Side-chain edits in a minibinder against a Strongyloidea MSP domain

A tyrosine on one of the target's strands is the landmark of this site, with a methionine, two prolines and an arginine on the surrounding surface. The target is an MSP domain-containing protein from Strongyloidea, and the binder is a 66-residue helical minibinder. All structures and effects here were computed, and none was measured experimentally.

Target sequence: MALYGHPQSIVLDANGGSKLYTLINAGMTDLVYKIRSSNNEDYRFRTVYGIVKAGSTATIEVVRSKAPPKADRFVVHYAVLPTGMTDPQLACTDFCPIGAITVGLYAMP

Starting binder, the initial lead: SLSAFAALGLYEYLSGKEMTDEGIEAFAEYMYKALSKETLEDLLEVAIENDDKNMRRAAKRALELA

Predicted complex (target, then binder):
Amino acid sequence: MALYGHPQSIVLDANGGSKLYTLINAGMTDLVYKIRSSNNEDYRFRTVYGIVKAGSTATIEVVRSKAPPKADRFVVHYAVLPTGMTDPQLACTDFCPIGAITVGLYAMP
Amino acid sequence: SLSAFAALGLYEYLSGKEMTDEGIEAFAEYMYKALSKETLEDLLEVAIENDDKNMRRAAKRALELA
Repeated sequence: MALYGHPQSIVLDANGGSKLYTLINAGMTDLVYKIRSSNNEDYRFRTVYGIVKAGSTATIEVVRSKAPPKADRFVVHYAVLPTGMTDPQLACTDFCPIGAITVGLYAMP
Repeated sequence: SLSAFAALGLYEYLSGKEMTDEGIEAFAEYMYKALSKETLEDLLEVAIENDDKNMRRAAKRALELA
């Protein structure tokens, strides 16, 4: 039971913009994820909680505001989706992660 | 403005494949010219933490050029 992501790191324009990050669940179990960022002032995530159904993919939109060039990271923590649960935020109330993905964020001019 | 050589380095990095020595040098030149030493040190730290071998190689080389 593992969630994979692509790419390993994201290069963003320091002047702002957005990029997509892809999650891949090649397994047989539905997963729920929660995102944590090292820099919540400069980055926003369109989906902080989400579900990735077994055999499916999902995308995270990473949005950067204008700020000086910097290196940061975000972490996708994931767990098994409780049977019958459809609300990813509610599913994360008693969140017990089974793994994590760390993604580099490199802002360049 | 960004040289054709430096642009090739960034493009090669974005491909996600293991970079050539020439690509690393090109990406390092881009970063050296575009970023402060402090930012390059931060990039190297994040690249090591995330096991991003291409960025680690390029950032280390950029710091050598500084």

The first mutant combined L43V in binder helix 3 with M55V in helix 4. Both original residues touched the target's Y106, and L43 also met A71. As a result of the pair, predicted affinity fell. No reliable pose emerged, perhaps because the shorter valines left the tyrosine poorly covered.

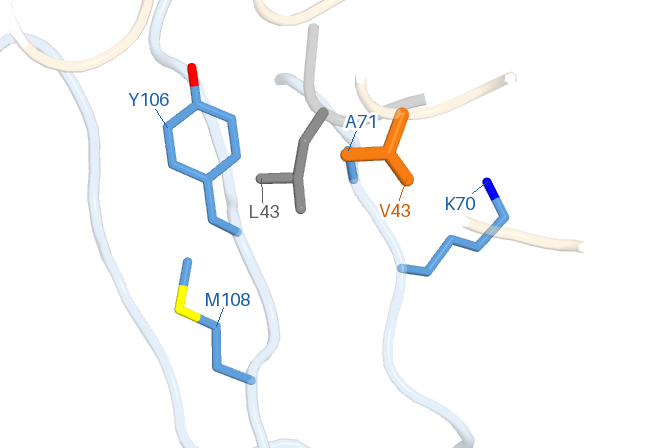
L43V overlaid on the earlier pose near K70, A71, Y106 and M108, with the old side chain gray, the new one orange and target residues blue. Dashes in these pictures mark polar contacts in a single prediction; some don't hold up in repeat predictions, and the text doesn't count them.

Y30W enlarged a helix 2 ring that lay against the target's M108. Under this edit, computed affinity moved downward. The binder could not be placed with confidence, so a poor fit for the indole is only a guess.

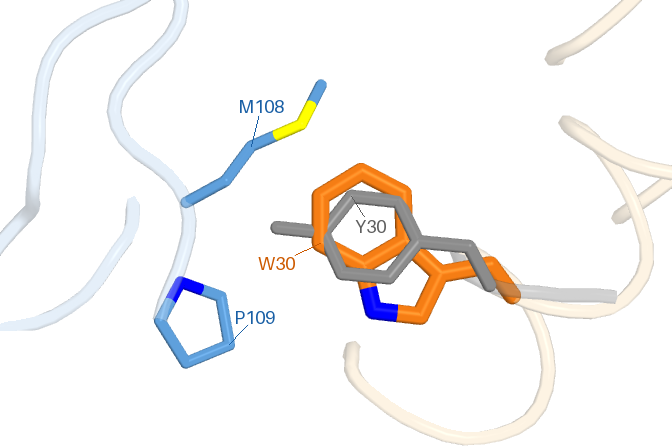
Y30W beside target M108 and P109.

T39W replaced a helix 3 threonine resting on the target's P69. Relative to the current lead, it was predicted to bind worse. Its binding geometry was uncertain, and tryptophan may have been too bulky there.

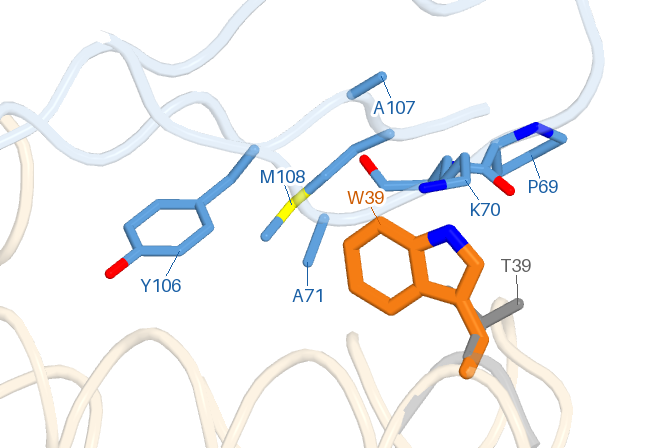
T39W near target P69, K70, A71 and Y106.

F27V changed another helix 2 contact with the target's M108. The prediction was an impairment. There was no dependable pose, but valine plausibly fell short of the methionine.

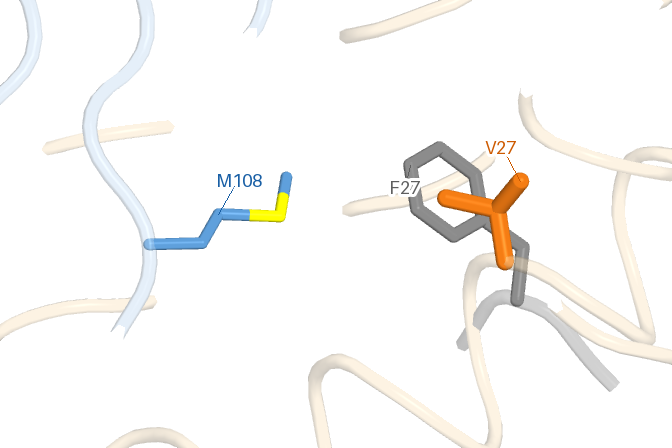
F27V beside target M108.

V46F and D51M came together. V46 in helix 3 sat against the target's A71 and Y106, while D51 in the following loop made a backbone hydrogen bond to target Q8. With the current lead as the baseline, the pair lowered predicted affinity. The complex was unresolved, and neither edit could be blamed alone.

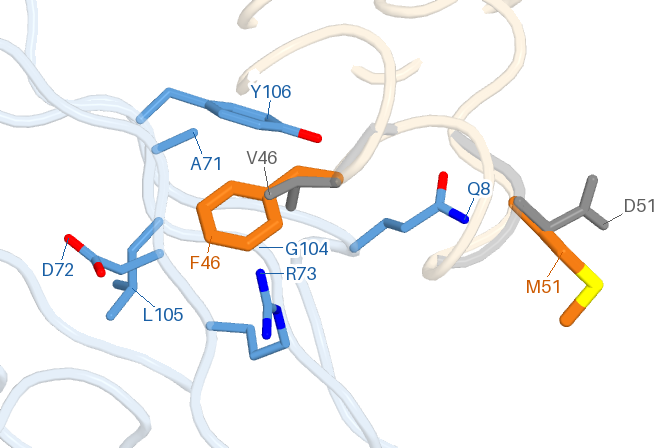
V46F and D51M overlaid on the earlier pose near target Q8, A71 and Y106.

E49R reversed the charge of a helix 3 residue salt-bridged to the target's R73. What it did to modelled binding was reduce it. No clear pose remained, possibly because the two arginines repelled each other.

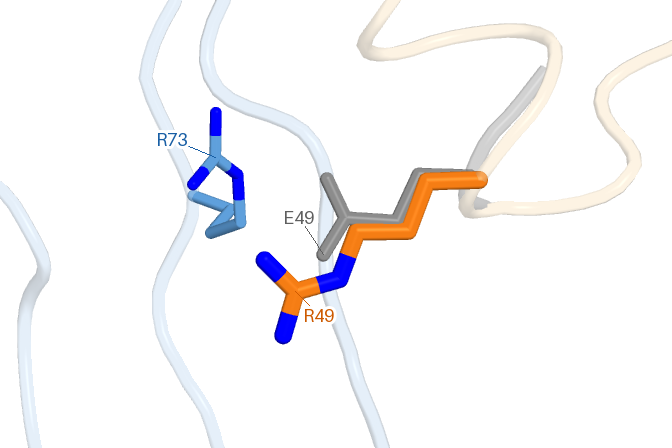
E49R overlaid on the earlier pose near target R73.

D51P altered the loop residue hydrogen-bonded to the target's Q8. Predicted affinity was neither gained nor lost, and the starting design stayed the lead. Proline only grazed Q8 and T102, suggesting that the bond had contributed little.

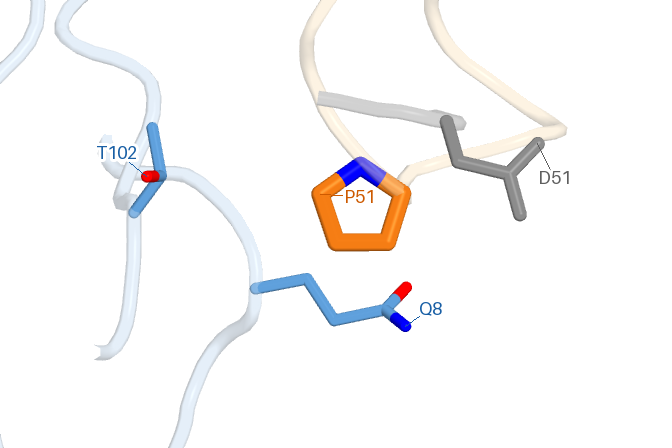
D51P beside target Q8 and T102.

V46R and A47N changed neighbours in helix 3, where V46 touched the target's A71 and Y106 and A47 just brushed Y106. Under these edits, expected affinity dropped. No trustworthy pose was found, and polar groups may have been costly so near the ring.

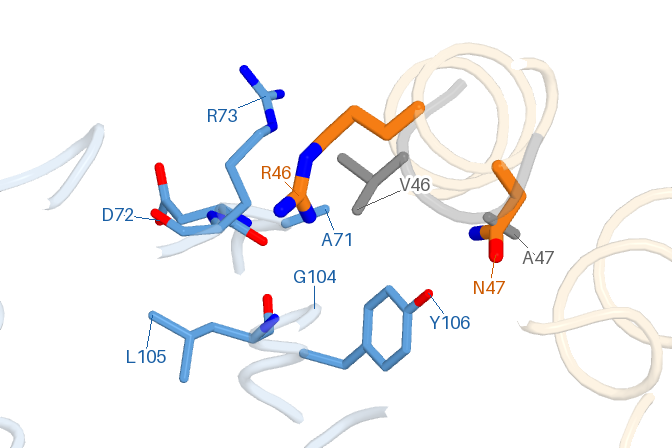
V46R and A47N overlaid on the earlier pose near target A71, R73 and Y106.

A34M in helix 2 was paired with N50V in helix 3. A34 touched the target's P109, and N50 made a backbone hydrogen bond to its Q8. Relative to the current lead, this mutant was predicted to bind far better, and both edits were carried forward. M34 stayed on P109, while V50 lay across target T102, V103 and G104. The binder's Y13 and D52 gained packing against Y106, and its Y30 and M31 lost theirs against M108. Valine's nonpolar cover of the strand is an attractive explanation, though this mutant did not separate the edits.

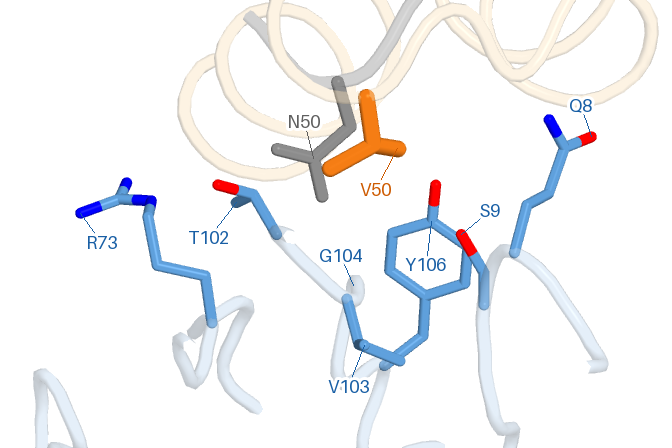
N50V near target Q8, T102, V103 and G104.

F27Y and M55Y put tyrosines at two positions touching the target's M108, with M55 also on Y106. The predicted result was a large impairment. No convincing pose survived. A buried hydroxyl or crowding by the new ring could have been responsible.

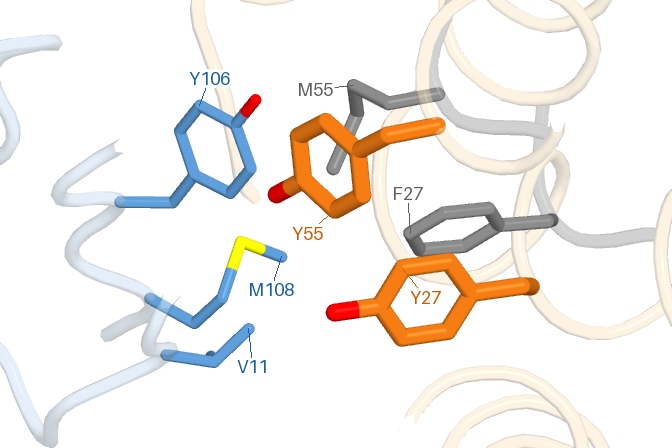
M55Y and F27Y near target V11, Y106 and M108.

L43F replaced the leucine lying on the target's A71 and Y106. Against the current lead, it raised predicted affinity and was kept. The ring held both contacts and added target K70 and M108, probably filling the space more completely. Binder Y30 returned to M108, and binder D42 settled against A71 and hydrogen-bonded to its backbone, although Y13 and D52 gave up their packing on Y106.

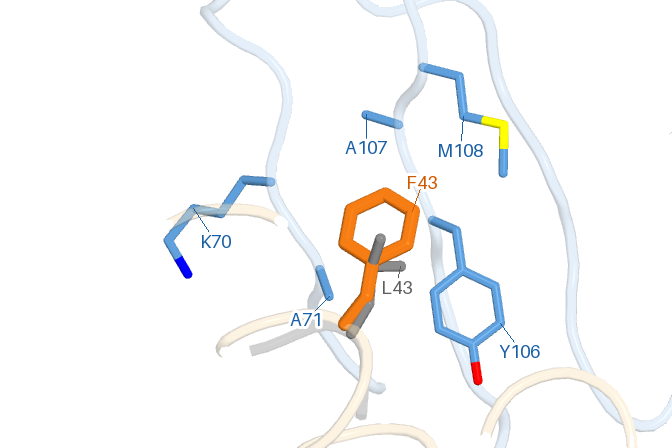
L43F among target K70, A71, Y106 and M108.

A26Y changed a helix 2 residue with no consistent target contact. What it did to computed binding was essentially nothing, and it was not kept. Tyrosine found no lasting partner either, presumably being too far from the target.

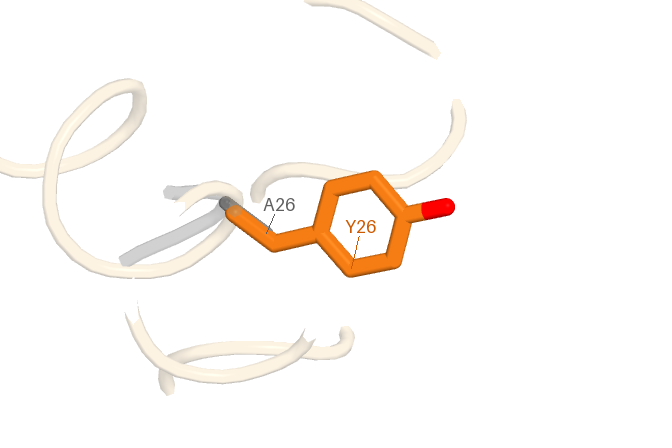
A26Y, with no target residue close enough to draw.

F27D and V46S replaced the ring on the target's M108 and the valine on its A71, D72 and Y106. As a result, much predicted affinity was lost. The binder had no well-defined placement, likely because two hydrophobic contacts had turned polar at once.

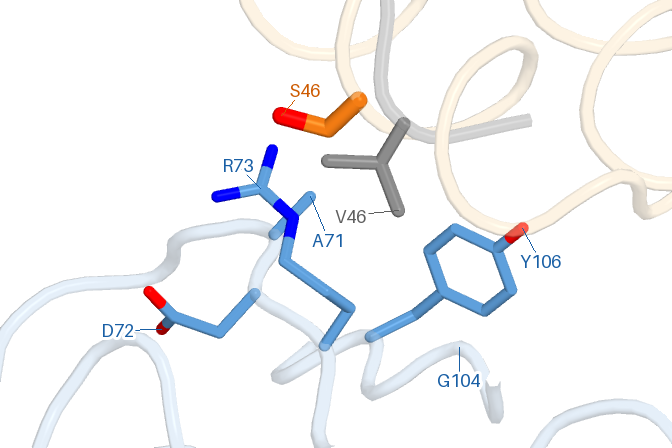
V46S overlaid on the earlier pose near target A71, D72 and Y106.

F43Y came with V46E. F43 touched the target's K70, A71, Y106 and M108, and V46 its A71, D72 and Y106. Under this pair, modelled affinity moved sharply downward. Yet Y43 kept those contacts and hydrogen-bonded to the backbone of target A107, while E46 formed a salt bridge with R73. Binder D52 lost its packing on Q8 and its hydrogen bond to Y106. The new bonds may not have repaid the cost of stripping water from the polar groups.

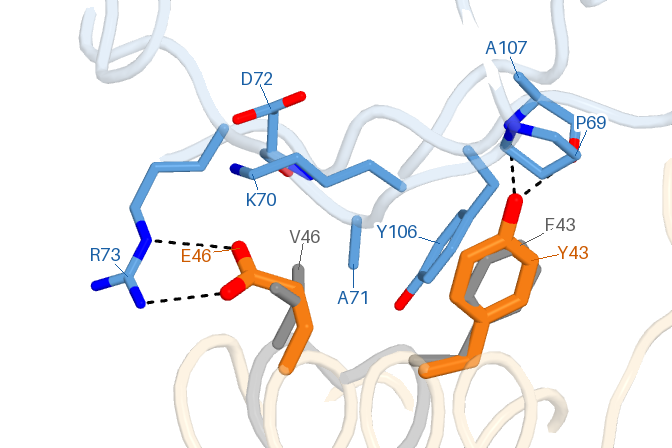
F43Y and V46E near target A71, R73, Y106 and A107.

M34V shortened the side chain on the target's P109. It was predicted to bind about as well as the current lead, which retained M34. Valine still reached P109, and binder M31 regained M108. This tolerance hints that N50V mattered more in the earlier pair.

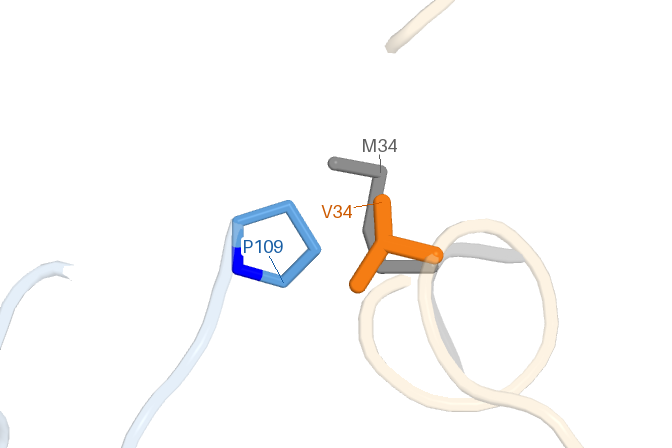
M34V beside target P109.

E49Y replaced the glutamate paired with the target's R73. The prediction was a wash, so E49 stayed. Tyrosine lay against R73 and T102, and binder V50 also reached R73, so added packing may have offset the missing salt bridge.

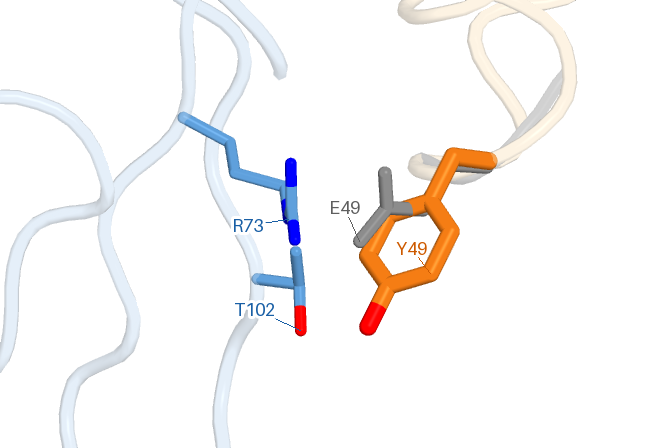
E49Y beside target R73 and T102.

F43Y and V46A changed two residues that shared the target's A71 and Y106. With the current lead as the baseline, they greatly lowered expected affinity. Y43 again bonded to the A107 backbone, but A46 scarcely reached A71 or Y106. Lost packing probably contributed, though the hydroxyl may have hurt too.

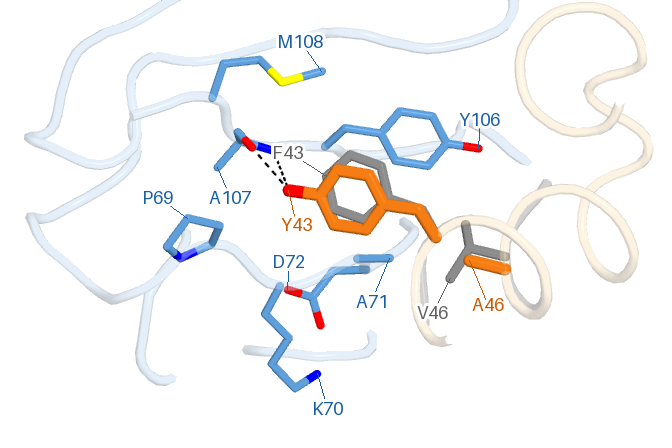
F43Y and V46A near target A71, Y106 and A107.

T39Q and F43Y altered the threonine on the target's P69 and the ring between its K70, A71, Y106 and M108. Their effect on predicted binding was to reduce it. Q39 traded packing for a hydrogen bond to the P69 backbone, and Y43 bonded to the backbones of K70 and A107. Meanwhile binder Y30, D42 and D52 lost packing on M108, A71 and Q8 respectively, which may have outweighed the new bonds.

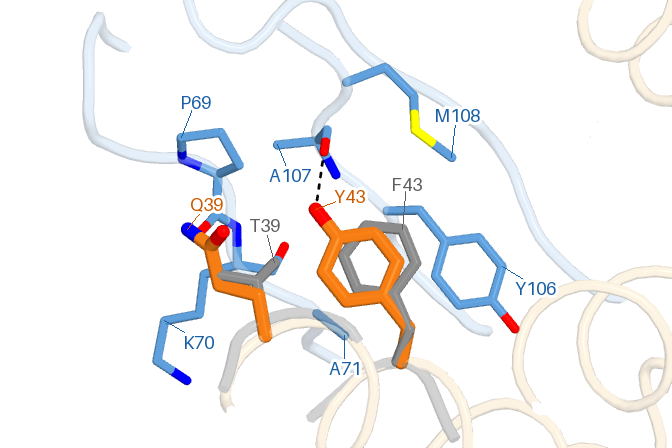
F43Y and T39Q near target P69, K70 and A107.

The best design of the series carried A34M, L43F and N50V. It had a confidently modelled interface and was predicted to bind far better than the start.

Its sequence: SLSAFAALGLYEYLSGKEMTDEGIEAFAEYMYKMLSKETLEDFLEVAIEVDDKNMRRAAKRALELA

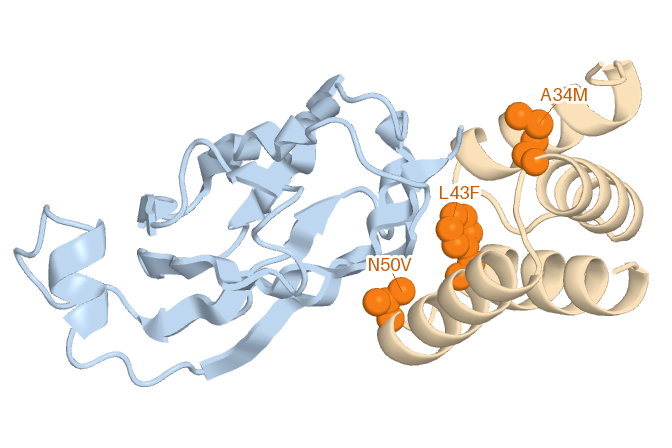
The whole final complex, with the target pale blue, the binder pale orange and side chains that differ from the start as orange spheres.

For this target, the predictions favored nonpolar cover around Y106: phenylalanine at binder position 43, valine at 46 and methionine at 55, plus valine at 50 against target T102 and G104. Of these, only position 43 was edited alone. They also favored keeping binder F27 and Y30 on M108 and the small T39 on P69. Binder Y13 and L14 on V11, and the hydrogen bonds from D42 and D52, rounded out the interface but were never varied. There was latitude for methionine or valine at 34, glutamate or tyrosine at 49, and aspartate or proline at 51.

The predictions disfavored tryptophan at 30 or 39, valine at 27, arginine facing target R73, and every combination that replaced V46 or put tyrosine at 43. Extra hydrogen bonds around that central patch were no substitute for well-fitted hydrophobic side chains in these models.